Client: What is the starting design, and how does it sit on its target?

The target is a restriction endonuclease from Halobacteriales, possibly just one domain: MDVVGHADEHFVAVELEWRRADPVNNTAKLLYYVDEGELDDYDRISVFQVFTGYYDLASGGISSKREIAEFVGDVAADSFSQVSFSPVTFGLEPPKRGGEWPEEWEAVAEETVEKIVRRV

The binder is an antibody Fv: VH: EVQLVESGGGLVQPGGSLRLSCAASGFNIRYIPMHWVRQAPGKGLEWVASILPLINFAYYADSVKGRFTISADTSKNTAYLQMNSLRAEDTAVYYCARSGDVFDDDLFSAIVYWGQGTLVTVSS VL: DIQMTQSPSSLSASVGDRVTITCRASQDIDDDLAWYQQKPGKAPKLLIYSASTLQSGVPSRFSGSRSGTDFTLTISSLQPEDFATYYCQQDLDFPSPITFGQGTKVEIK

Computed backbone of the complex, before any changes:
């Protein structure tokens, strides 16, 4: 879990999907904890998967890797009825390792947080 | 100790079927990506299929889609590969394999442990 | 799909030689690459993951490196037990298709 929060019976997790094609590892860790009863105090678990522009196609739309990750989240939610996975777009492409973020990154980060808060 | 033991290989005619088994011990397959990788005689490694039993999600190489089915029975700690409509080019040693532990971030996608392999021969 | 182009397909070397094997990815895969060793009649063995990290129990004469989409496995001083076939594998997250290079056979000269 990259960022977590909770209120009463609702557990909220934010997963950052930067450049990697394995969002399932983060999903597997969460579901392991659910299986082991670590989150039994919550009756609602919301996971927001934040995908950067790395997953955007130049032609418009989203990459097949993001589509697969969203599909796997949906399959997992079918198996774990208290868990939901919601995709969220972070509207900038991450720099390559060693690079710098574009200048507008703070504004995009604030916009992204607002999207998540409205959906909690 | 992590162990993976394949079984079920043998001689089969084209168009026939076989079911391979991979009995796992030393870990719980529910939480670990499990893989089948094959190697035709004198050839390189070719990935066949993978499953994450936790969510019963499976995916396949294009060469086997529609003919092969990977599955897991977590109560028996065993993974399976059902192979239907077998062809001569499916002749290979089939390895069962697993990724690293779910908490080994760098190893979750890597194939860390391999079984001994089981030979499938598809021949008239 | 990501293609892994491995070179050379074979090489001959003597004990004590420095051996390098290269693998090129068709697109940026960051450090998500693994190297395997396979001896005849045996299952593959993981040597290196994350491009440059040695797996536990692997001798320090093995090393891996990355330059962009080019990855290199180096054996600094070849030993008799190192004559084997080596495979690279793009090590992208499940459930991405898994792709191996075609292999490099290292033979005694």
């Amino acid at each position: 879990m990259d960022v977590v929060g909770h209120a009463d019976e609702h557990f909220v997790a934010v997963e950052l999907e930067w450049r990697r094609a394995d969002p399932v590892n983060n999903t597997a860790k969460l579901l392991y904890y659910v299986d082991e009863g670590e989150l039994d105090d919550y009756d609602r678990i919301s996971v927001f998967q934040v995908f950067t522009g790395y997953y955007d196609l130049a032609s418009g739309g989203i990459s097949s890797k993001r589509e697969i990750a969203e599909f796997v989240g949906d399959v997992a939610a079918d198996s774990f009825s208290q868990v939901s996975f919601s995709p969220v777009t972070f509207g900038l492409e991450p720099p390559k390792r060693g690079g710098e973020w574009p200048e507008e990154w703070e504004a995009v980060a604030e916009e992204t947080v607002e999207k998540i808060v409205r959906r909690v | 100790e992590v162990q993976l033991v394949e079984s079920g290989g043998g001689l089969v005619q084209p168009g026939g079927s076989l079911r391979l088994s991979c009995a796992a011990s030393g870990f719980n397959i529910r939480y670990i990506p499990m893989h089948w990788v094959r190697q035709a005689p004198g050839k390189g490694l070719e990935w066949v299929a993978s499953i994450l039993p936790l969510i019963n999600f499976a995916y396949y190489a294009d060469s086997v889609k529609g003919r092969f089915t990977i599955s897991a029975d977590t109560s028996k700690n065993t993974a399976y590969l059902q192979m239907n409509s077998l062809r001569a080019e499916d002749t290979a040693v089939y390895y069962c394999a697993r990724s690293g532990d779910v908490f080994d971030d760098d190893l979750f996608s890597a194939i860390v442990y391999w079984g001994q392999g089981t030979l499938v021969t598809v021949s008239s | 799909d990501i293609q892994m182009t491995q070179s050379p397909s074979s090489l001959s070397a003597s004990v004590g030689d420095r051996v390098t094997i290269t693998c090129r990815a068709s697109q940026d895969i960051d450090d998500d690459l693994a190297w395997y060793q396979q001896k005849p009649g045996k299952a593959p063995k993981l040597l290196i993951y994350s491009a440059s990290t040695l797996q536990s129990g692997v001798p320090s004469r093995f090393s891996g490196s990355r330059s962009g989409t080019d990855f290199t496995l180096t054996i600094s001083s070849l030993q008799p037990e190192d004559f084997a076939t080596y495979y690279c594998q793009q090590d992208l997250d499940f459930p991405s298709p898994i792709t191996f290079g075609q292999g490099t056979k290292v033979e005694i000269k």

Consultant: The structures and binding effects here are all computed predictions, not measurements. Numbering runs sequentially along each chain; antibody residues carry VH or VL, and all others are the target's.

The Fv lies across neighbouring helices. In CDR-H1, VH Arg30 and VH Tyr31 hold Asp35. CDR-H2 covers a hydrophobic patch including Leu31, Phe71, Val72 and Ala76, while CDR-H3 runs from Asp22 to Tyr33. CDR-L3 meets Ala21, Asp22, Val24 and Ile68.

Client: What does VH p.Tyr31Trp/VL p.Asp32Tyr do?

Consultant: It is predicted to weaken binding. VH Tyr31 lies against Tyr32 and hydrogen-bonds to Asp35, while VL Asp32 only grazes Arg20. The variant cannot be placed reliably, so its contacts offer no explanation.

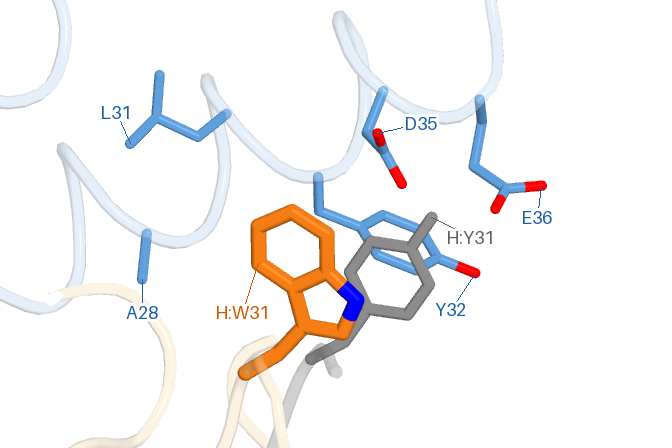
VH p.Tyr31Trp near target Tyr32 and Asp35, with the old side chain gray, the new one orange and target residues blue. Each close-up shows one of several predicted models, with close polar atoms joined by dashes; the text follows the consensus of the predictions, so the two can differ.

Client: And VL p.Leu92Tyr?

Consultant: Predicted binding is essentially unchanged. In CDR-L3, the leucine brushes Ala21 and Lys65, whereas the tyrosine rests against Lys65. Rings can suit a lysine's long hydrocarbon stem, but this contact brings no clear advantage, and the starting design stays.

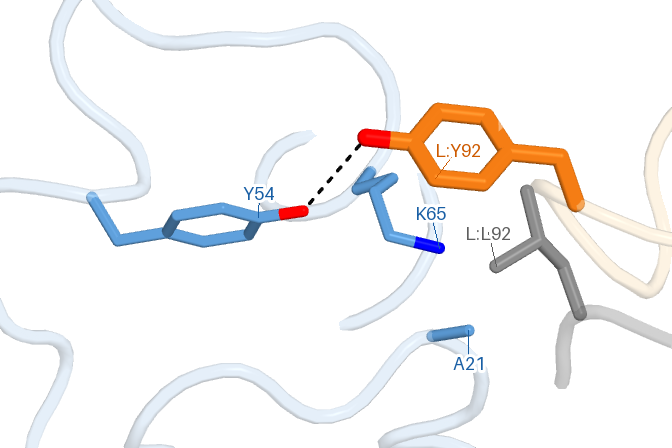
VL p.Leu92Tyr with target Ala21, Tyr54 and Lys65.

Client: What about VL p.Asp93Ala?

Consultant: It is predicted to strengthen binding and becomes the current lead. The aspartate hydrogen-bonds to Asp22's backbone but puts two negative charges close together. Alanine keeps contact with Asp22, and relief from repulsion probably outweighs the lost bond. Elsewhere, VL Asp30 gains a hydrogen bond to Tyr54, and VH Val102's backbone replaces VH Asp105 in bonding to Asn25.

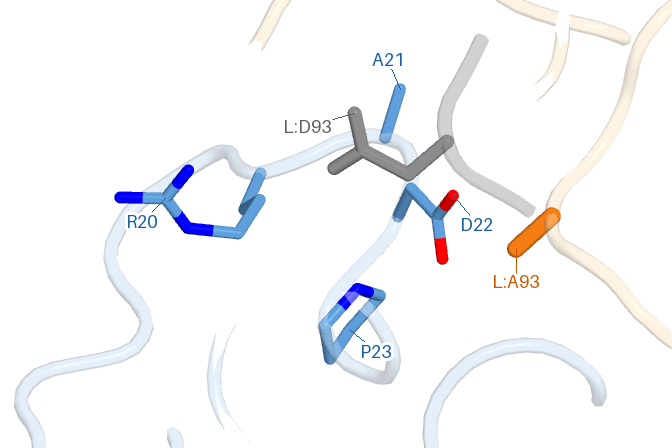
VL p.Asp93Ala beside target Ala21 and Asp22.

Client: How does VH p.Ile55Val fare?

Consultant: It comes out behind in the prediction. Both side chains touch Val75 and Ala76, so the contacts don't explain the drop. Valine, one carbon smaller, may fill this hydrophobic patch less completely.

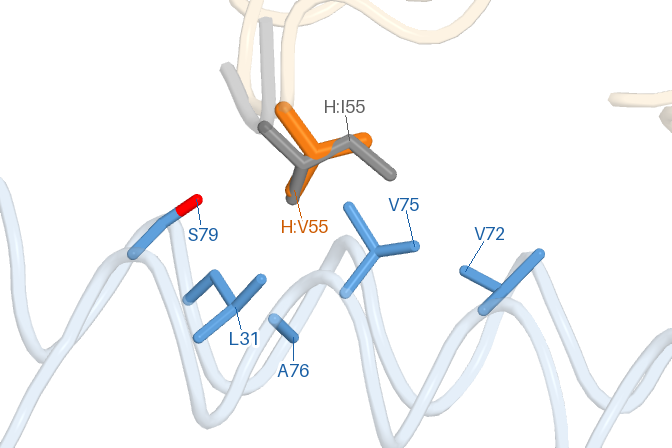
VH p.Ile55Val facing target Val75 and Ala76.

Client: Take VH p.Leu54Ile/VL p.Leu92Tyr.

Consultant: This variant is predicted to bind better, and both mutations enter the current lead. VH Ile54 keeps Leu31 and Phe80 but lets go of Ala28; VL Tyr92 lies on Lys65, as the leucine does in this background. VL Ala93 shifts from Asp22 toward Lys65, and VH Phe57 picks up Val72. The tyrosine alone made little difference earlier, which hints at the isoleucine, but the background has changed and neither can take the credit.

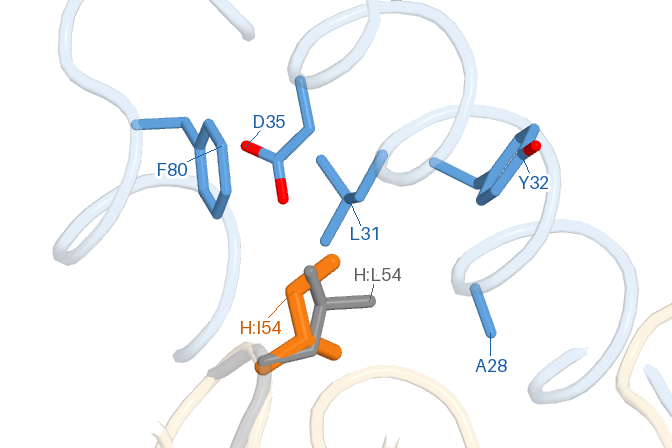
VH p.Leu54Ile among target Ala28, Leu31 and Phe80.

Client: What happens with VH p.Ser109Asn/VL p.Ala93Asp?

Consultant: The pair is predicted to diminish binding. At VH 109, either residue only skims Asp22. The restored VL Asp93 loosens the alanine's contact with Ser64 and Lys65, and VL Pro95 leaves Val24 and Val72. That fits the earlier preference for alanine, though the asparagine may contribute.

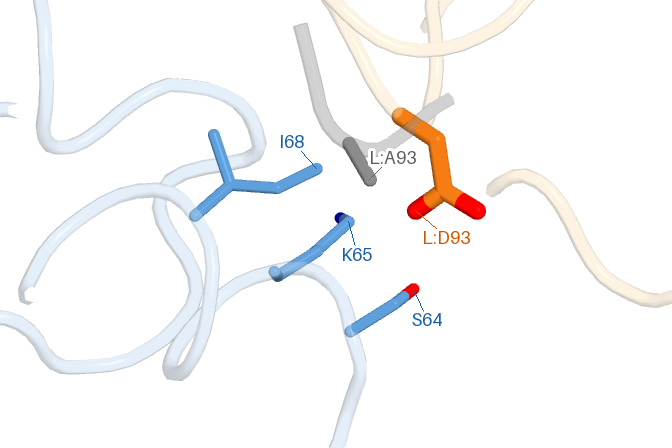
VL p.Ala93Asp near target Ser64, Lys65 and Ile68.

Client: And VH p.Val102Leu/VL p.Asp31Trp?

Consultant: They are predicted to be harmless, without benefit, so neither is kept. VH Leu102 retains the backbone bond to Asn25 and the contacts with Ala28 and Lys29, and also reaches Tyr32. VL Trp31 leans on Arg20, just as the aspartate does.

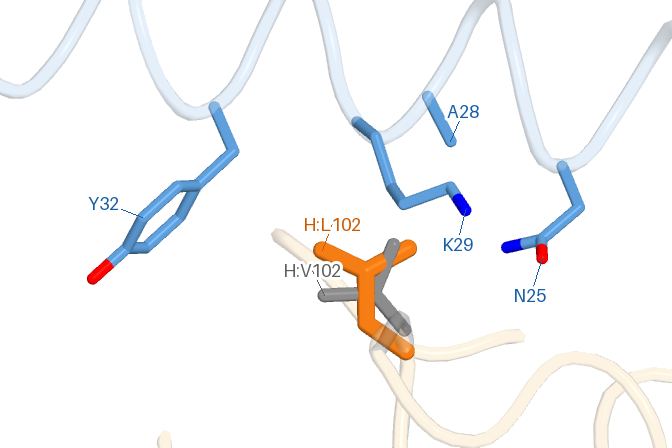
VH p.Val102Leu with target Asn25, Ala28, Lys29 and Tyr32.

Client: What of VL p.Tyr92Leu/p.Ala93Asp?

Consultant: This double reversion is predicted to bind worse. VL Leu92 has no lasting contact to replace the tyrosine's with Lys65. VL Asp93 forms a salt bridge with Lys65 but again crowds the like-charged Asp22. The bridge apparently cannot offset the combined costs.

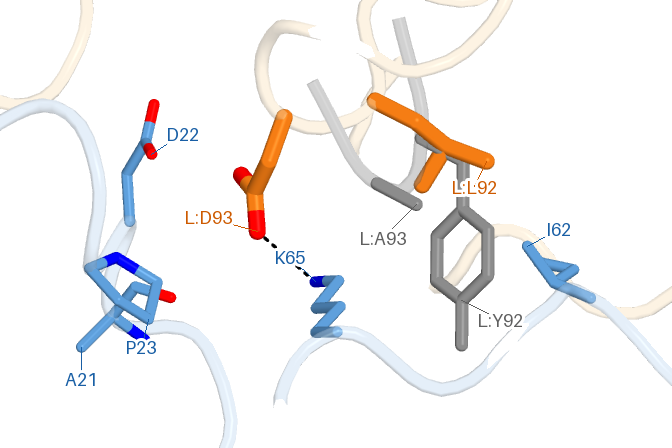
VL p.Tyr92Leu/p.Ala93Asp near target Asp22 and Lys65, with the old binder superimposed on the new pose.

Client: How about VH p.Ile54Arg?

Consultant: It is predicted to weaken binding severely. The isoleucine nestles against Leu31 and Phe80; with arginine, no dependable pose emerges. A long, charged side chain is presumably a poor match for that oily surface.

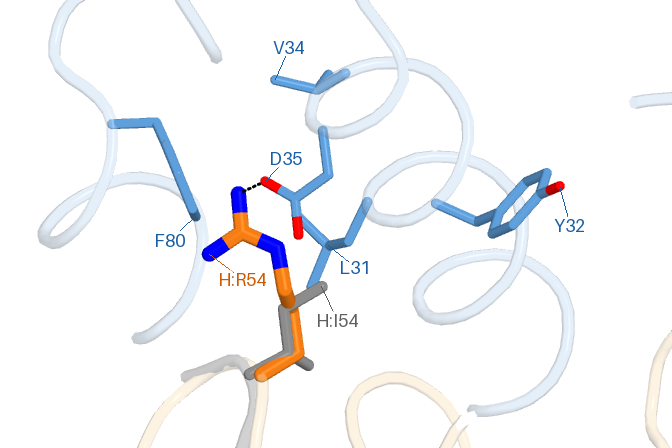
VH p.Ile54Arg near target Leu31, Asp35 and Phe80.

Client: What does VH p.Phe108Gln/VL p.Pro95Tyr give?

Consultant: It comes out far behind in the prediction. VH Phe108 covers Val24, Asn25 and Ala28, but the glutamine meets only Ala21. VL Tyr95 keeps Ile68 and trades Val24 and Val72 for Phe71. VH Val102 also loses its backbone bond to Asn25. Uncovering Val24 is a plausible cause, though the two mutations cannot be separated.

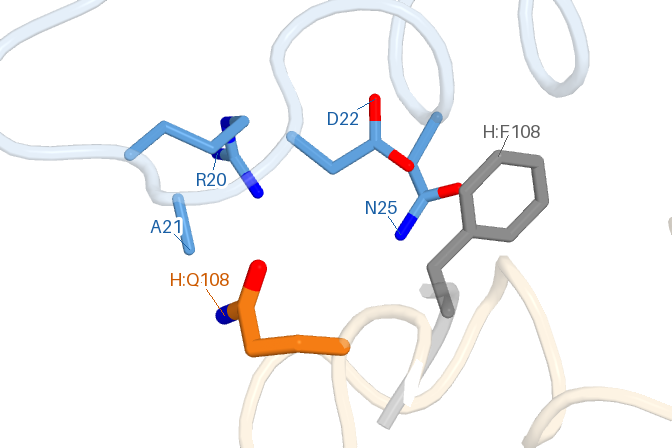
VH p.Phe108Gln near target Ala21 and Asn25, with the old binder superimposed on the new pose.

Client: And VH p.Ile55Leu/VL p.Phe94Lys?

Consultant: Together they are predicted to be very harmful. VH Leu55 keeps Val75 and Ala76 and adds Leu31. VL Lys94 exchanges light contact with Val24 and Ile68 for a salt bridge to Asp22. However, VH Phe108 and VL Pro95 both come off Val24, and VL Arg66 approaches the like-charged Lys96. The lost hydrophobic contact may matter more than the new ion pair.

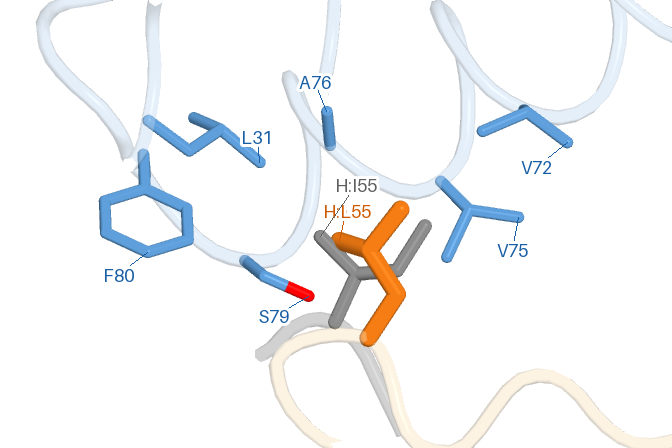
VH p.Ile55Leu with target Leu31, Val75 and Ala76.

Client: What about VH p.Asp105Tyr/VL p.Asp32Glu?

Consultant: The variant is predicted to bind worse. VH Asp105 forms a salt bridge with Lys29, whereas tyrosine only brushes Ala21, Asp22, Asn25 and Asn26. VL Glu32 preserves the aspartate's bridge to Lys65, so losing the Lys29 pairing is the likelier, though unproven, cause.

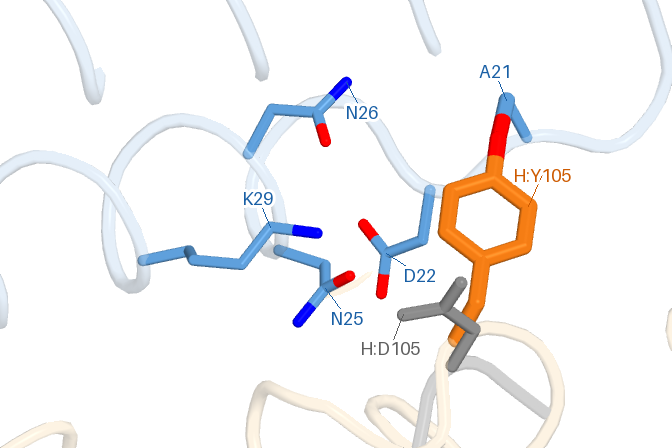
VH p.Asp105Tyr near target Asp22, Asn25 and Lys29.

Client: And VH p.Val102Leu by itself?

Consultant: It comes out level in the prediction and is not kept. Leucine again adds Tyr32 to the valine's contacts. The bond to Asn25 comes from the backbone, which may be why either side chain serves.

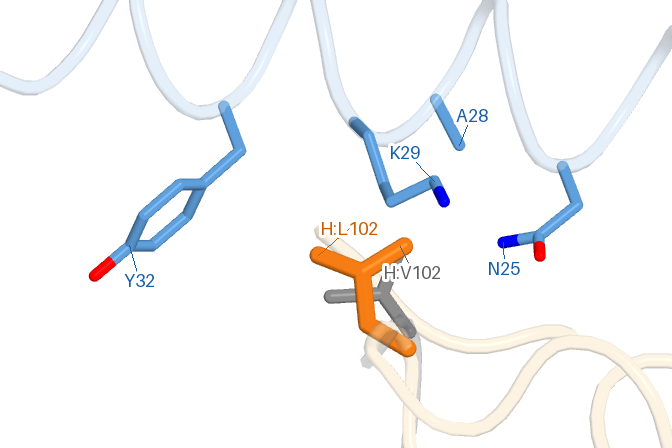
VH p.Val102Leu alongside target Asn25, Lys29 and Tyr32.

Client: How does VH p.Ala110Thr/VL p.Pro95Gly do?

Consultant: It is predicted to boost binding, and both mutations join the current lead. Neither residue at VH 110 makes steady contact with the target. VL Gly95 gives up proline's contacts with Val24 and Val72 and only grazes Ile68. Yet new hydrogen bonds appear: VH Ser109 and VL Phe94's backbone to Asp22, and VL Tyr92's backbone to Lys65. Glycine's flexibility may let CDR-L3 settle closer, although the threonine could act indirectly.

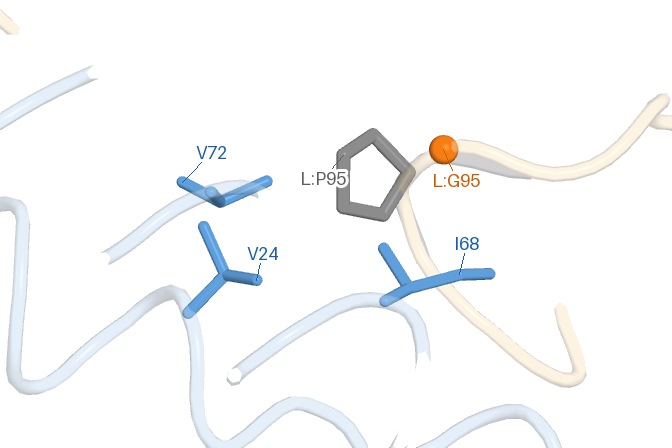
VL p.Pro95Gly with target Val24, Ile68 and Val72.

Client: What about VH p.Arg30Tyr/p.Tyr31Trp?

Consultant: It is predicted to diminish binding. VH Tyr30 loses the arginine's salt bridge to Asp35, merely skimming that residue and Phe80. VH Trp31 still lies against Tyr32 and Asp35 but lacks the tyrosine's hydrogen bond. Leaving Asp35 without these polar partners is the probable cost.

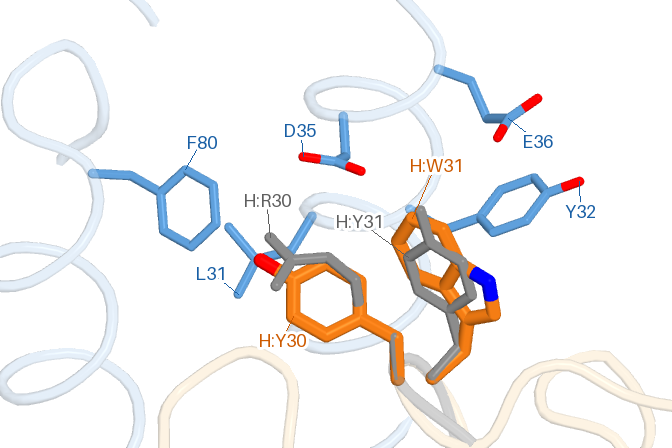
VH p.Arg30Tyr/p.Tyr31Trp around target Tyr32, Asp35 and Phe80.

Client: And VH p.Phe103Trp?

Consultant: Predicted binding stays about the same, and the phenylalanine remains. Either ring sits against Lys29, Tyr32 and Tyr33, though with tryptophan VH Val102 loses contact with Lys29. The larger ring appears tolerated but unnecessary.

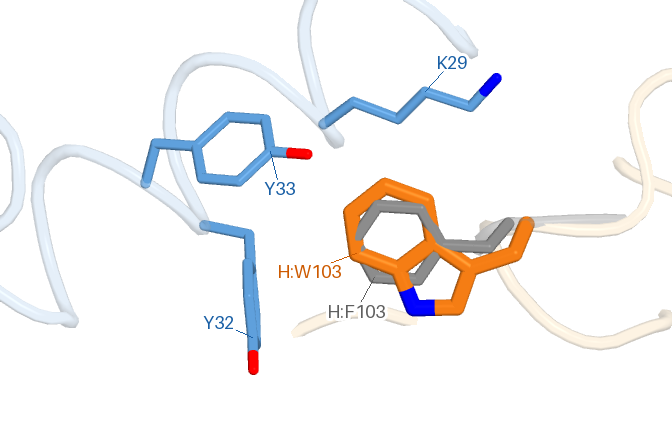
VH p.Phe103Trp against target Lys29, Tyr32 and Tyr33.

Client: Which design is best overall?

Consultant: The one carrying VH p.Leu54Ile/p.Ala110Thr and VL p.Leu92Tyr/p.Asp93Ala/p.Pro95Gly. It is predicted to bind far better than the start, with moderate confidence in the modelled interface.

Its sequence is: VH: EVQLVESGGGLVQPGGSLRLSCAASGFNIRYIPMHWVRQAPGKGLEWVASILPIINFAYYADSVKGRFTISADTSKNTAYLQMNSLRAEDTAVYYCARSGDVFDDDLFSTIVYWGQGTLVTVSS VL: DIQMTQSPSSLSASVGDRVTITCRASQDIDDDLAWYQQKPGKAPKLLIYSASTLQSGVPSRFSGSRSGTDFTLTISSLQPEDFATYYCQQDYAFGSPITFGQGTKVEIK

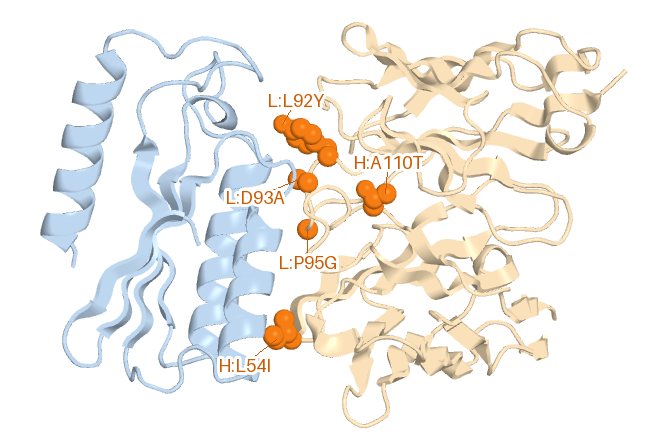
The whole final complex, with the target pale blue, the binder pale orange and side chains that differ from the start as orange spheres.

Client: So what does this target want from a binder?

Consultant: The predictions favor hydrophobic cover on the helices: isoleucines at VH 54 and VH 55 for Leu31, Phe80, Val75 and Ala76, and aromatic rings at VH 57 for Phe71 and Val72, VH 103 for Tyr32 and Tyr33, and VH 108 and VL 94 around Val24. Valine or leucine serves at VH 102.

They also favor matched polar partners: VH Arg30 and VH Tyr31 for Asp35, VH Asp105 for Arg20 and Lys29, and an acid at VL 32 for Lys65. CDR-L3 does best with small, uncharged residues at VL 93 and VL 95, its backbone bonding to Asp22 and Lys65, though the glycine's benefit is not isolated.

They argue against an acid beside Asp22, arginine at VH 54, shrinking VH 55, uncovering Val24, and trading salt bridges for aromatic bulk.